# Side-chain edits in a minibinder for a bacterial HEPN domain-containing protein

The starting design is a helical minibinder of 65 residues that lays its first and third helices against a bacterial HEPN domain-containing protein. All structures and outcomes here come from computation, not from measurement.

Target sequence, possibly one domain of the full protein: MKDVVDLEKARLALAAKKAYRNWASKLGESFSSETQLSHLSLSSLVFLAQGKEKSPFYLYDLIMNLLNLGSGFEFNELHSKQKMAVVDRYLFLLDRIRFEYMKRLGWLDRYPGEDFTLVDFVIRFEELAPGLQTKTPLLSRNHPDYEKFSNMGAFEKEEFIRKLIPKALKEMLDKGDSER

Starting design: SSSKKTIEELLIEILGAINAGDMELAEELAAELGEVAAESPLKDDPTTQRWLWLYYWDVYLAKNM

This is the structural model for those sequences.
């Protein structure tokens, strides 16, 4: 049993190292199978959270490498079911990246899945996503709208959090500078 | 030719348009998605509803950036 577990950990570590290669080059950080969103620098979160231009490639690339589907450059060559598997993971991961950034702004106290690794989000997607996607991030008790939020129904809470995302992304322009 | 696209094809194309910053195309495709989804036998399927919900917010977000 232990020898089988050690081999799986070694295989996962090697797979993660390969899959993160373009992230490491672009973002200037080290990544591993143990990397959680809380470990990412602010500048890395700001880049990855944009959801347009150059940043989507890096999410596609991580996902596709971990699923053994090639690099992000090969997305358009995938079959329809494979494309949807990658897109579902992309949207799930992009949401979590944006929630982590909102937490660093002090707007969220927590969000569903914050203790999982990025590799977990991709490899264990089918196991984790259904339960995590039905839960809403928790607005910080220090947010001016906390009392209003706490009295909302579940659907209204999710809408409230989602309407904060554009505001958080606007704040990125002021906080993503590597100068700090 | 321009045959009627499936829900999955439209979702992929909308995301591609958003990723490229082509919001005019993304909005046109989202309108088409609304029409196709409304007529689909899967319109009340929870997975389909989750996709429609997430893509609605992605289009909203991209427009407000």
């Amino acid at each position: 049993m232990k020898d089988v577990v050690d081999l799986e950990k070694a295989r996962l570590a090697l797979a993660a190292k390969k899959a993160y290669r373009n992230w490491a080059s672009k973002l200037g950080e080290s990544f591993s199978s143990e990397t959680q969103l809380s470990h990412l620098s602010l500048s890395s979160l700001v880049f990855l959270a944009q959801g347009k231009e150059k940043s989507p490639f890096y999410l596609y690339d991580l996902i596709m490498n971990l699923l053994n589907l090639g690099s992000g450059f090969e997305f358009n060559e995938l079959h329809s079911k494979q494309k949807m598997a990658v897109v579902d993971r992309y949207l799930f991961l992009l949401d979590r990246i944006r929630f982590e950034y909102m937490k660093r702004l002090g707007w969220l106290d927590r969000y569903p899945g914050e203790d999982f690794t990025l590799v977990d989000f991709v490899i264990r997607f089918e196991e984790l996503a259904p339960g995590l996607q039905t839960k809403t991030p928790l607005l910080s008790r220090n947010h001016p709208d906390y009392e209003k939020f706490s009295n909302m129904g579940a659907f209204e809470k999710e809408e409230f959090i989602r309407k904060l995302i554009p505001k958080a992304l606007k704040e990125m322009l002021d906080k993503g500078d590597s100068e700090r | 030719s321009s045959s009627k696209k499936t829900i999955e094809e439209l979702l992929i194309e909308i995301l591609g348009a958003i990723n490229a910053g082509d919001m005019e195309l993304a909005e046109e495709l989202a309108a088409e998605l609304g029409e196709v989804a409304a007529e689909s036998p899967l319109k009340d399927d929870p997975t389909t509803q989750r996709w429609l919900w997430l893509y609605y917010w992605d289009v909203y977000l991209a427009k407000n950036m």

On binder helix 1, E8 forms a salt bridge with target K81, I12 rests against target F75, K83 and M84, and L15 meets target V87 and Y90. Binder N19 hydrogen bonds to target E53 and Y60.

On helix 3, binder W51 lies against target M84 and D88. Binder W53, W57, L61 and N64 follow the target surface from F155 to P166, and the terminal M65 reaches target Q50, K52 and L169. Each variant is made from the current lead, the best design up to that point, and compared with it.

## N19->Y + L61->P

N19->Y + L61->P is likely to be highly detrimental to binding, relative to the starting design. Binder N19 makes a backbone-to-backbone hydrogen bond with target E53 and also bonds to target Y60, while binder L61 covers target I165 and P166. The variant cannot be placed reliably. Tyrosine may crowd its site and proline may distort helix 3, but their effects cannot be separated. Neither edit is kept.

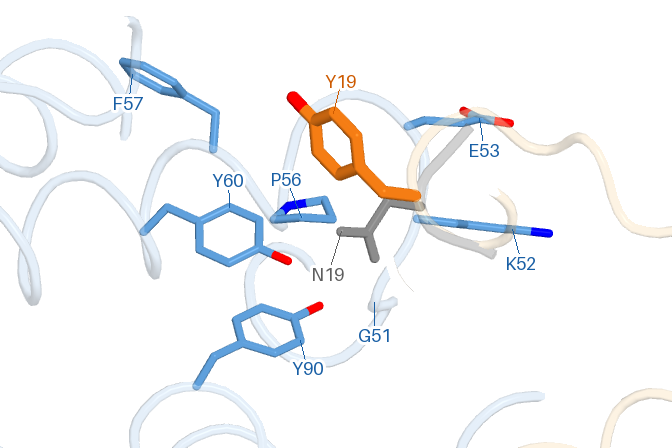
N19->Y, laid onto the earlier pose, with the old side chain gray, the new one orange and target residues, including E53, P56 and Y60, blue. The close-ups each come from a single predicted structure, whose polar contacts are dashed; only those that persist from model to model count as bonds in the text.

## N19->W

The predicted interaction between the target and the N19->W variant suffers badly. Asparagine fits beside target P56 with its hydrogen bonds in place, whereas tryptophan yields no dependable binding geometry. A large ring here is thus damaging on its own, suggesting that the site suits a compact polar side chain. N19 stays.

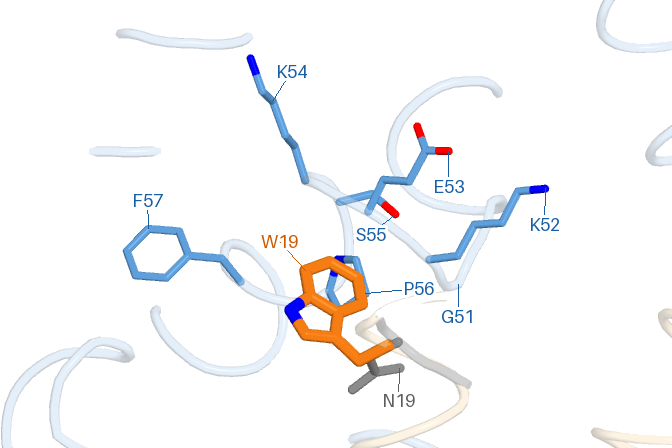
N19->W, superimposed on the earlier pose, beside target G51 through F57.

## Y60->S

With binder Y60->S in place, the target is expected to be engaged far worse than by the current lead. This helix 3 tyrosine only grazes target K163 and P166, yet the serine variant has no trustworthy placement. The contacts do not explain so large a loss, although serine's weaker helix propensity might contribute. The edit is dropped.

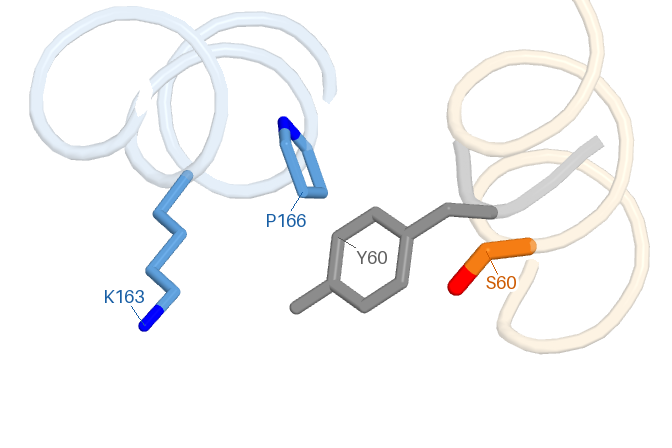
Binder Y60->S with target K163 and P166.

## L15->V

L15->V is likely to be strongly beneficial for binding the target. Leucine touches target V87 and Y90, and valine keeps both while adding L91. Elsewhere, binder L11 gains contact with target M84, and binder M65 leaves target K52. A smaller side chain that reaches more of a hydrophobic patch suggests that helix 1 now seats more snugly. This variant becomes the current lead.

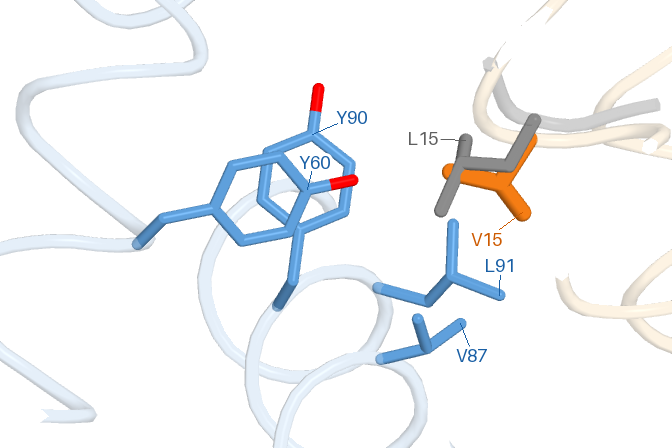
L15->V among target Y60, V87, Y90 and L91.

## L61->N

The modelled interaction suffers greatly in the L61->N variant. In the current lead, binder L61 nestles among target R98, I165, P166 and L169, and with asparagine no convincing complex emerges. A reasonable inference is that this particular lead depends on nonpolar contact there to hold helix 3 in place. The edit is not carried forward.

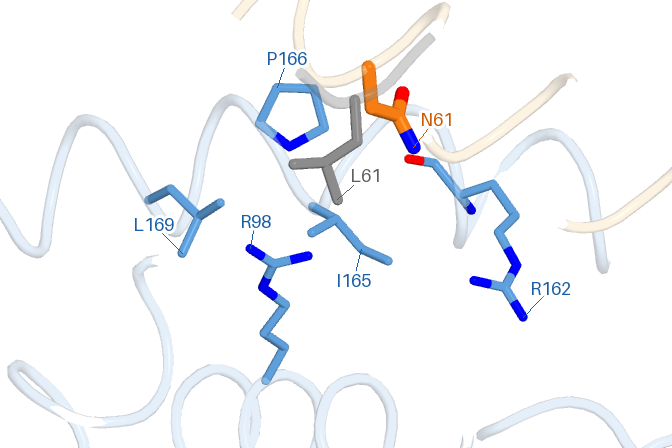
L61->N, laid onto the earlier pose, near target R98, I165, P166 and L169.

## W53->K

With W53->K in place, the target is predicted to be engaged better than by the current lead. Tryptophan lies against target E158. Lysine preserves that contact and adds a salt bridge to the same glutamate. The matching of charges plausibly outweighs the contact lost between binder W57 and target K163. K53 joins V15 in the current lead.

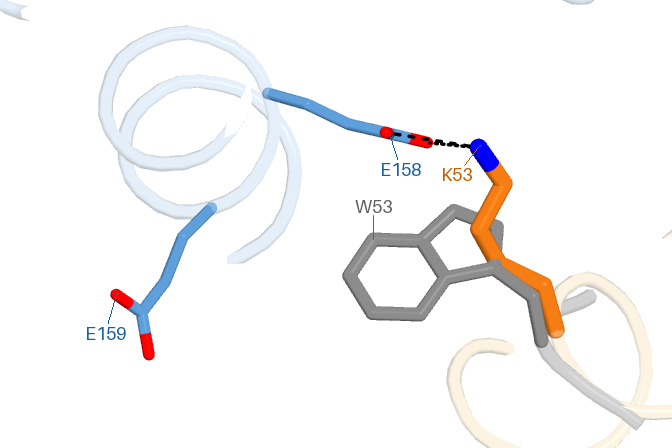
W53->K beside target E158 and E159.

## L61->I

L61->I is likely to benefit binding, relative to the current lead. Isoleucine retains target I165 and P166 but gives up leucine's contacts with target R98 and L169. The gain therefore has no obvious source in the contacts, though a side chain that branches nearer the backbone may fit this surface more comfortably. I61 is carried forward.

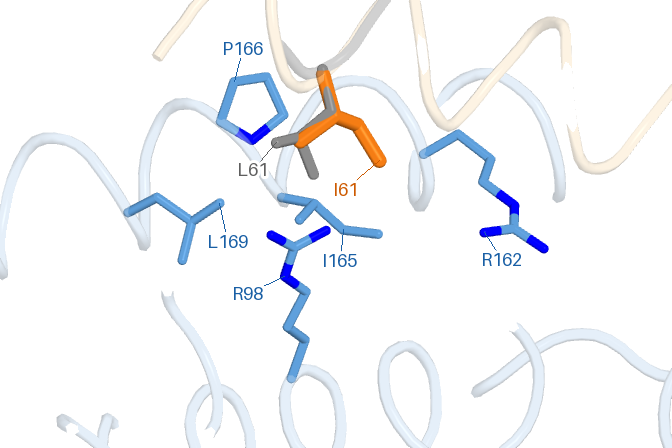
L61->I with target R98, I165, P166 and L169.

## L11->I

The computed interaction between the target and the L11->I variant is essentially unaffected. Both side chains lean on target M84, whose flexible, nonpolar chain can probably adapt to either shape. The same exchange that helps at binder position 61 makes little difference in these surroundings, and the current lead keeps L11.

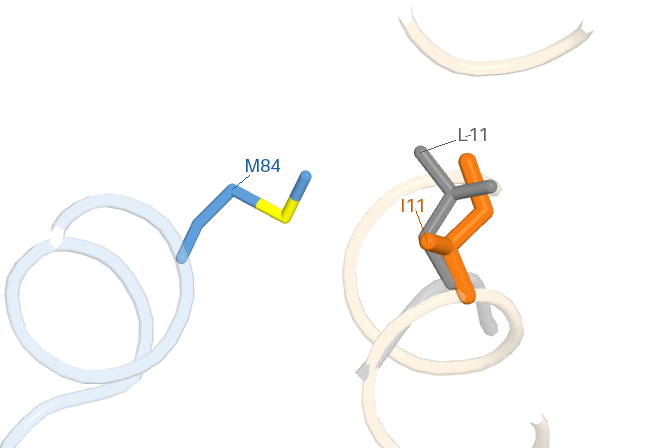
L11->I next to target M84.

## E9->A

With E9->A in place, the target is expected to be engaged about as well as by the current lead. Binder E9 only brushes target S80, and alanine makes no lasting contact. The glutamate's charge seems to contribute little at this edge of the interface. The edit is not adopted.

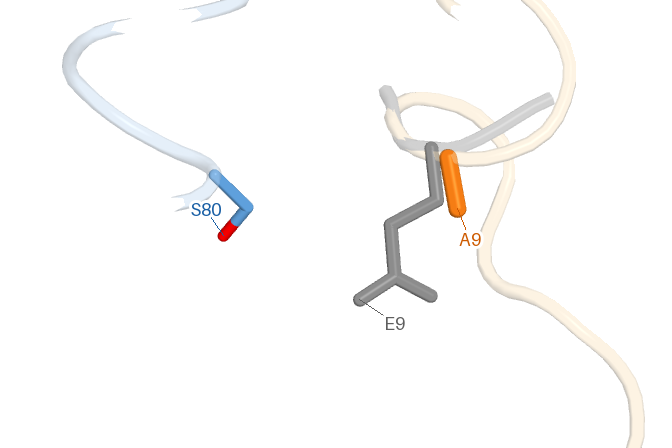
E9->A near target S80.

## V15->I + R50->M

V15->I + R50->M is likely to be very detrimental to binding. Isoleucine meets the same target residues as valine: V87, Y90 and L91. Methionine touches target Q133 but loses arginine's hydrogen bond to it, along with the salt bridge to target D88. Binder N19 also loses its packing against target Y90, while binder D58 gains a salt bridge with target R98.

Extra bulk at position 15, the lost charge pair, or both could be responsible. The current lead is unchanged.

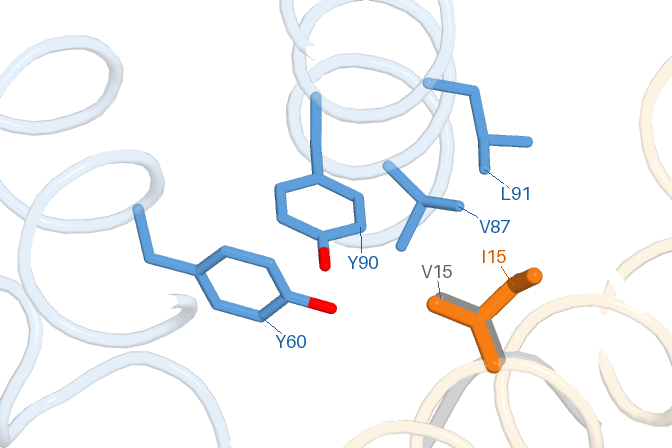
V15->I among target Y60, V87, Y90 and L91.

## V15->Y

The predicted interaction with the target suffers severely in the V15->Y variant. Tyrosine still contacts target V87, Y90 and L91, but binder I12 parts from target F75 and binder N19 from target Y90. New contacts, from binder L54 to target L91 and binder D58 to target R98, do not compensate. The ring probably props helix 1 away from the surface, which agrees with valine outperforming leucine. V15 stays.

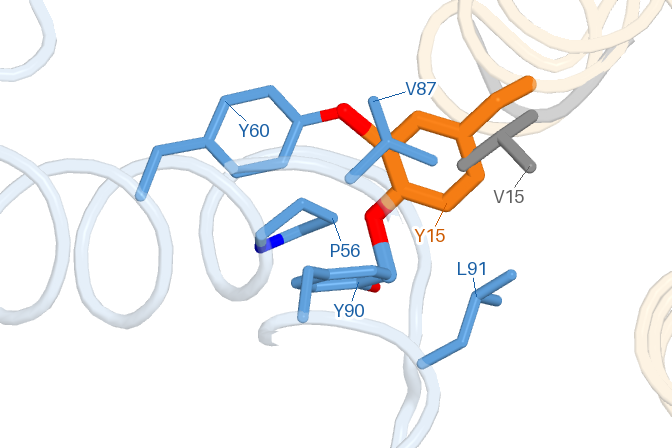
V15->Y with target P56, Y60, V87, Y90 and L91.

## I18->S

With I18->S in place, modelled engagement of the target is about level with the current lead. Isoleucine skims target G51 and K52, and serine skims only G51. Such light contact with a loop apparently gains little from a hydrophobic side chain. The current lead retains I18.

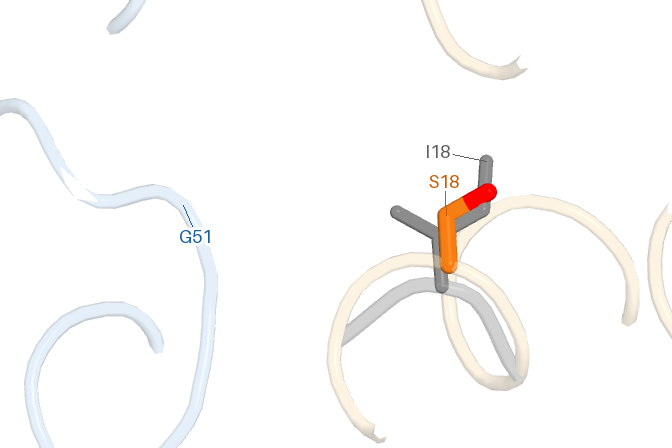
I18->S beside target G51.

## E9->L

E9->L is likely to be neutral for binding the target. The faint contact with target S80 disappears, and leucine finds no steady partner. Glutamate, alanine and leucine all fare alike, which suggests that binder position 9 lies outside the working interface. The edit is left out.

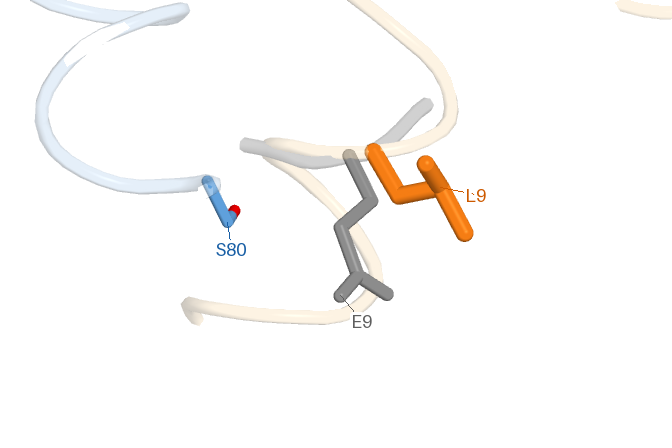
E9->L near target S80.

## W51->R + Y55->T

The computed interaction between the target and the W51->R + Y55->T variant benefits. Arginine keeps tryptophan's contact with target M84 and replaces its hydrogen bond to target D88 with a salt bridge. Binder Y55 has no stable contact in the current lead, and threonine lightly touches target L91.

Neighbours adjust as well. Binder R50 gives up target D88 and settles against target P130, binder L54 meets target Q133, and binder D58 pairs with target R98. Arginine's long stem and charged tip seem well suited to the M84 and D88 site, but neither edit can be credited alone. Both enter the current lead.

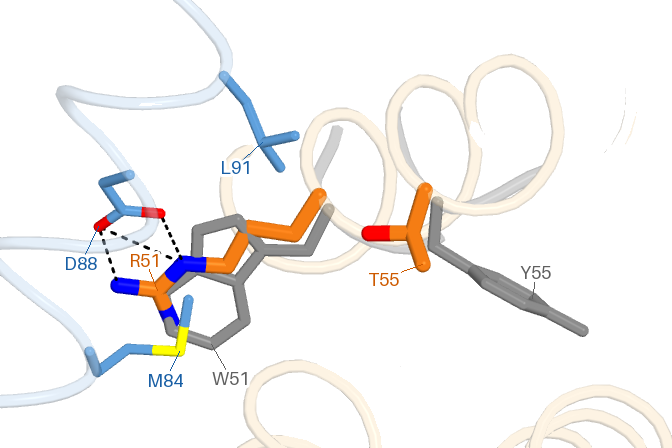
W51->R + Y55->T with target M84, D88 and L91.

## L11->I + I61->N

With L11->I + I61->N in place, the target is predicted to be engaged about as well as by the current lead. Binder position 11 stays on target M84, while N61 keeps target I165 and loses P166. Binder Y60 now meets target P166, binder E8 rests against target K81, and binder K53 hydrogen bonds to the backbone of target Q133. Binder D58 loses its bridge to target R98, and binder M65 leaves target P166.

Asparagine at 61 is very costly in the earlier L61->N variant, so its effect depends on the rest of the sequence. Perhaps the salt bridges from K53 and R51 now help secure helix 3. Neither edit is kept.

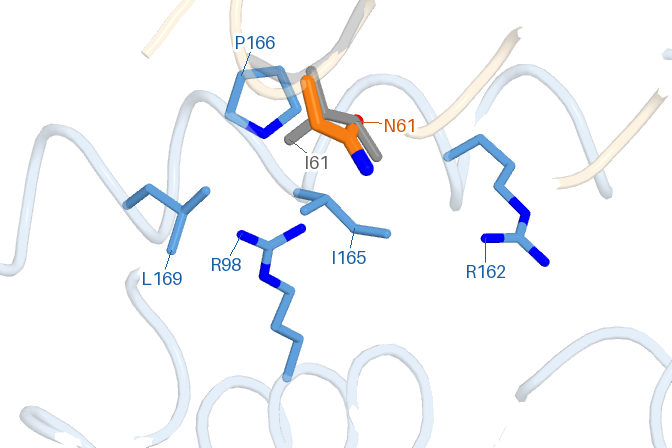
I61->N near target R98, I165, P166 and L169.

## R50->N

The modelled interaction is largely unaffected in the R50->N variant. Arginine's contact with target P130 gives way to a hydrogen bond from asparagine to target Q133, and binder L54 loses touch with Q133. With binder R51 now pairing with target D88, a positive charge at position 50 appears dispensable. The current lead keeps R50.

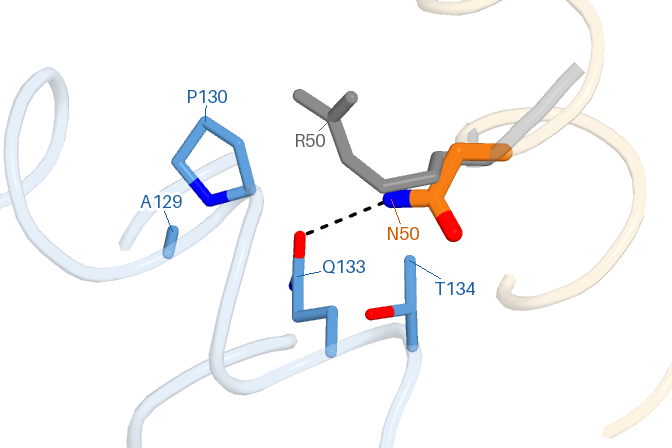
R50->N with target A129, P130, Q133 and T134.

## S2->K

With S2->K in place, the target is expected to be engaged much as it is by the current lead. Position 2 lies in the binder's N-terminal loop, where neither serine nor lysine holds a contact with the target. Binder E8 gains packing against target K81, to no evident advantage. The edit is not adopted.

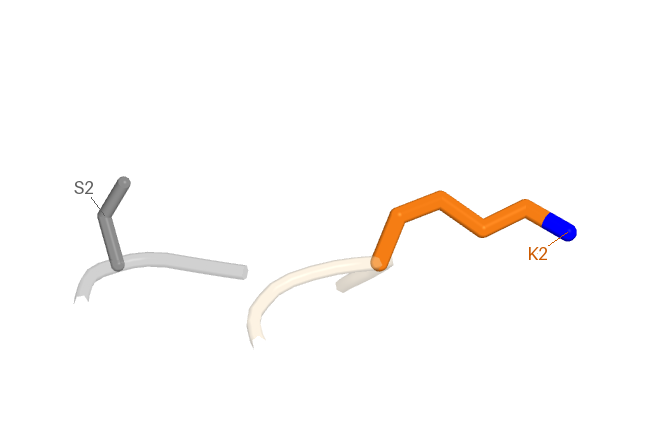
S2->K, with the old binder laid onto the new pose and no target residue near enough to draw.

## The final design

The best design overall carries L15->V + W51->R + W53->K + Y55->T + L61->I. It is predicted to bind far better than the starting design, and its interface is modelled with confidence.

Final sequence: SSSKKTIEELLIEIVGAINAGDMELAEELAAELGEVAAESPLKDDPTTQRRLKLTYWDVYIAKNM

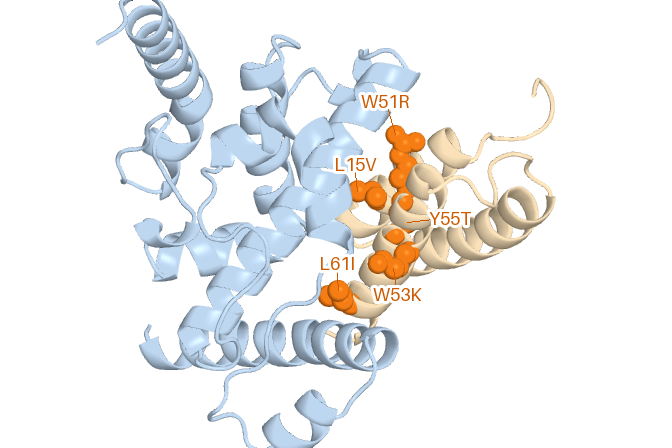
The whole final complex, with the target pale blue, the binder pale orange and side chains that differ from the start as orange spheres.

## What this target wants from a binder

On helix 1, the predictions favor compact side chains: valine at binder position 15 against target V87, Y90 and L91, and asparagine at 19 hydrogen bonding to target E53, Y60 and Y90. Nonpolar binder residues at 11 and 12 cover target M84, beside the salt bridge from binder E8 to target K81.

On helix 3, they favor complementary charges. Lysine at binder position 53 pairs with target E158, arginine at 51 (tested only together with T55) pairs with target D88, and binder D58 meets target R98. Binder W57 lies along target E159, R162 and K163. Isoleucine is preferred to leucine at binder position 61, over target I165 and P166, and tyrosine is worth retaining at binder position 60.

The predictions argue against large rings at binder positions 15 and 19, serine at 60, and the combination V15->I + R50->M. Proline at 61 is suspect on general grounds, though never tested alone, and asparagine there is tolerated in only one of the backgrounds tried. Binder positions 2, 9 and 18 accept the edits tried with little predicted effect, as does position 50 once R51 partners target D88.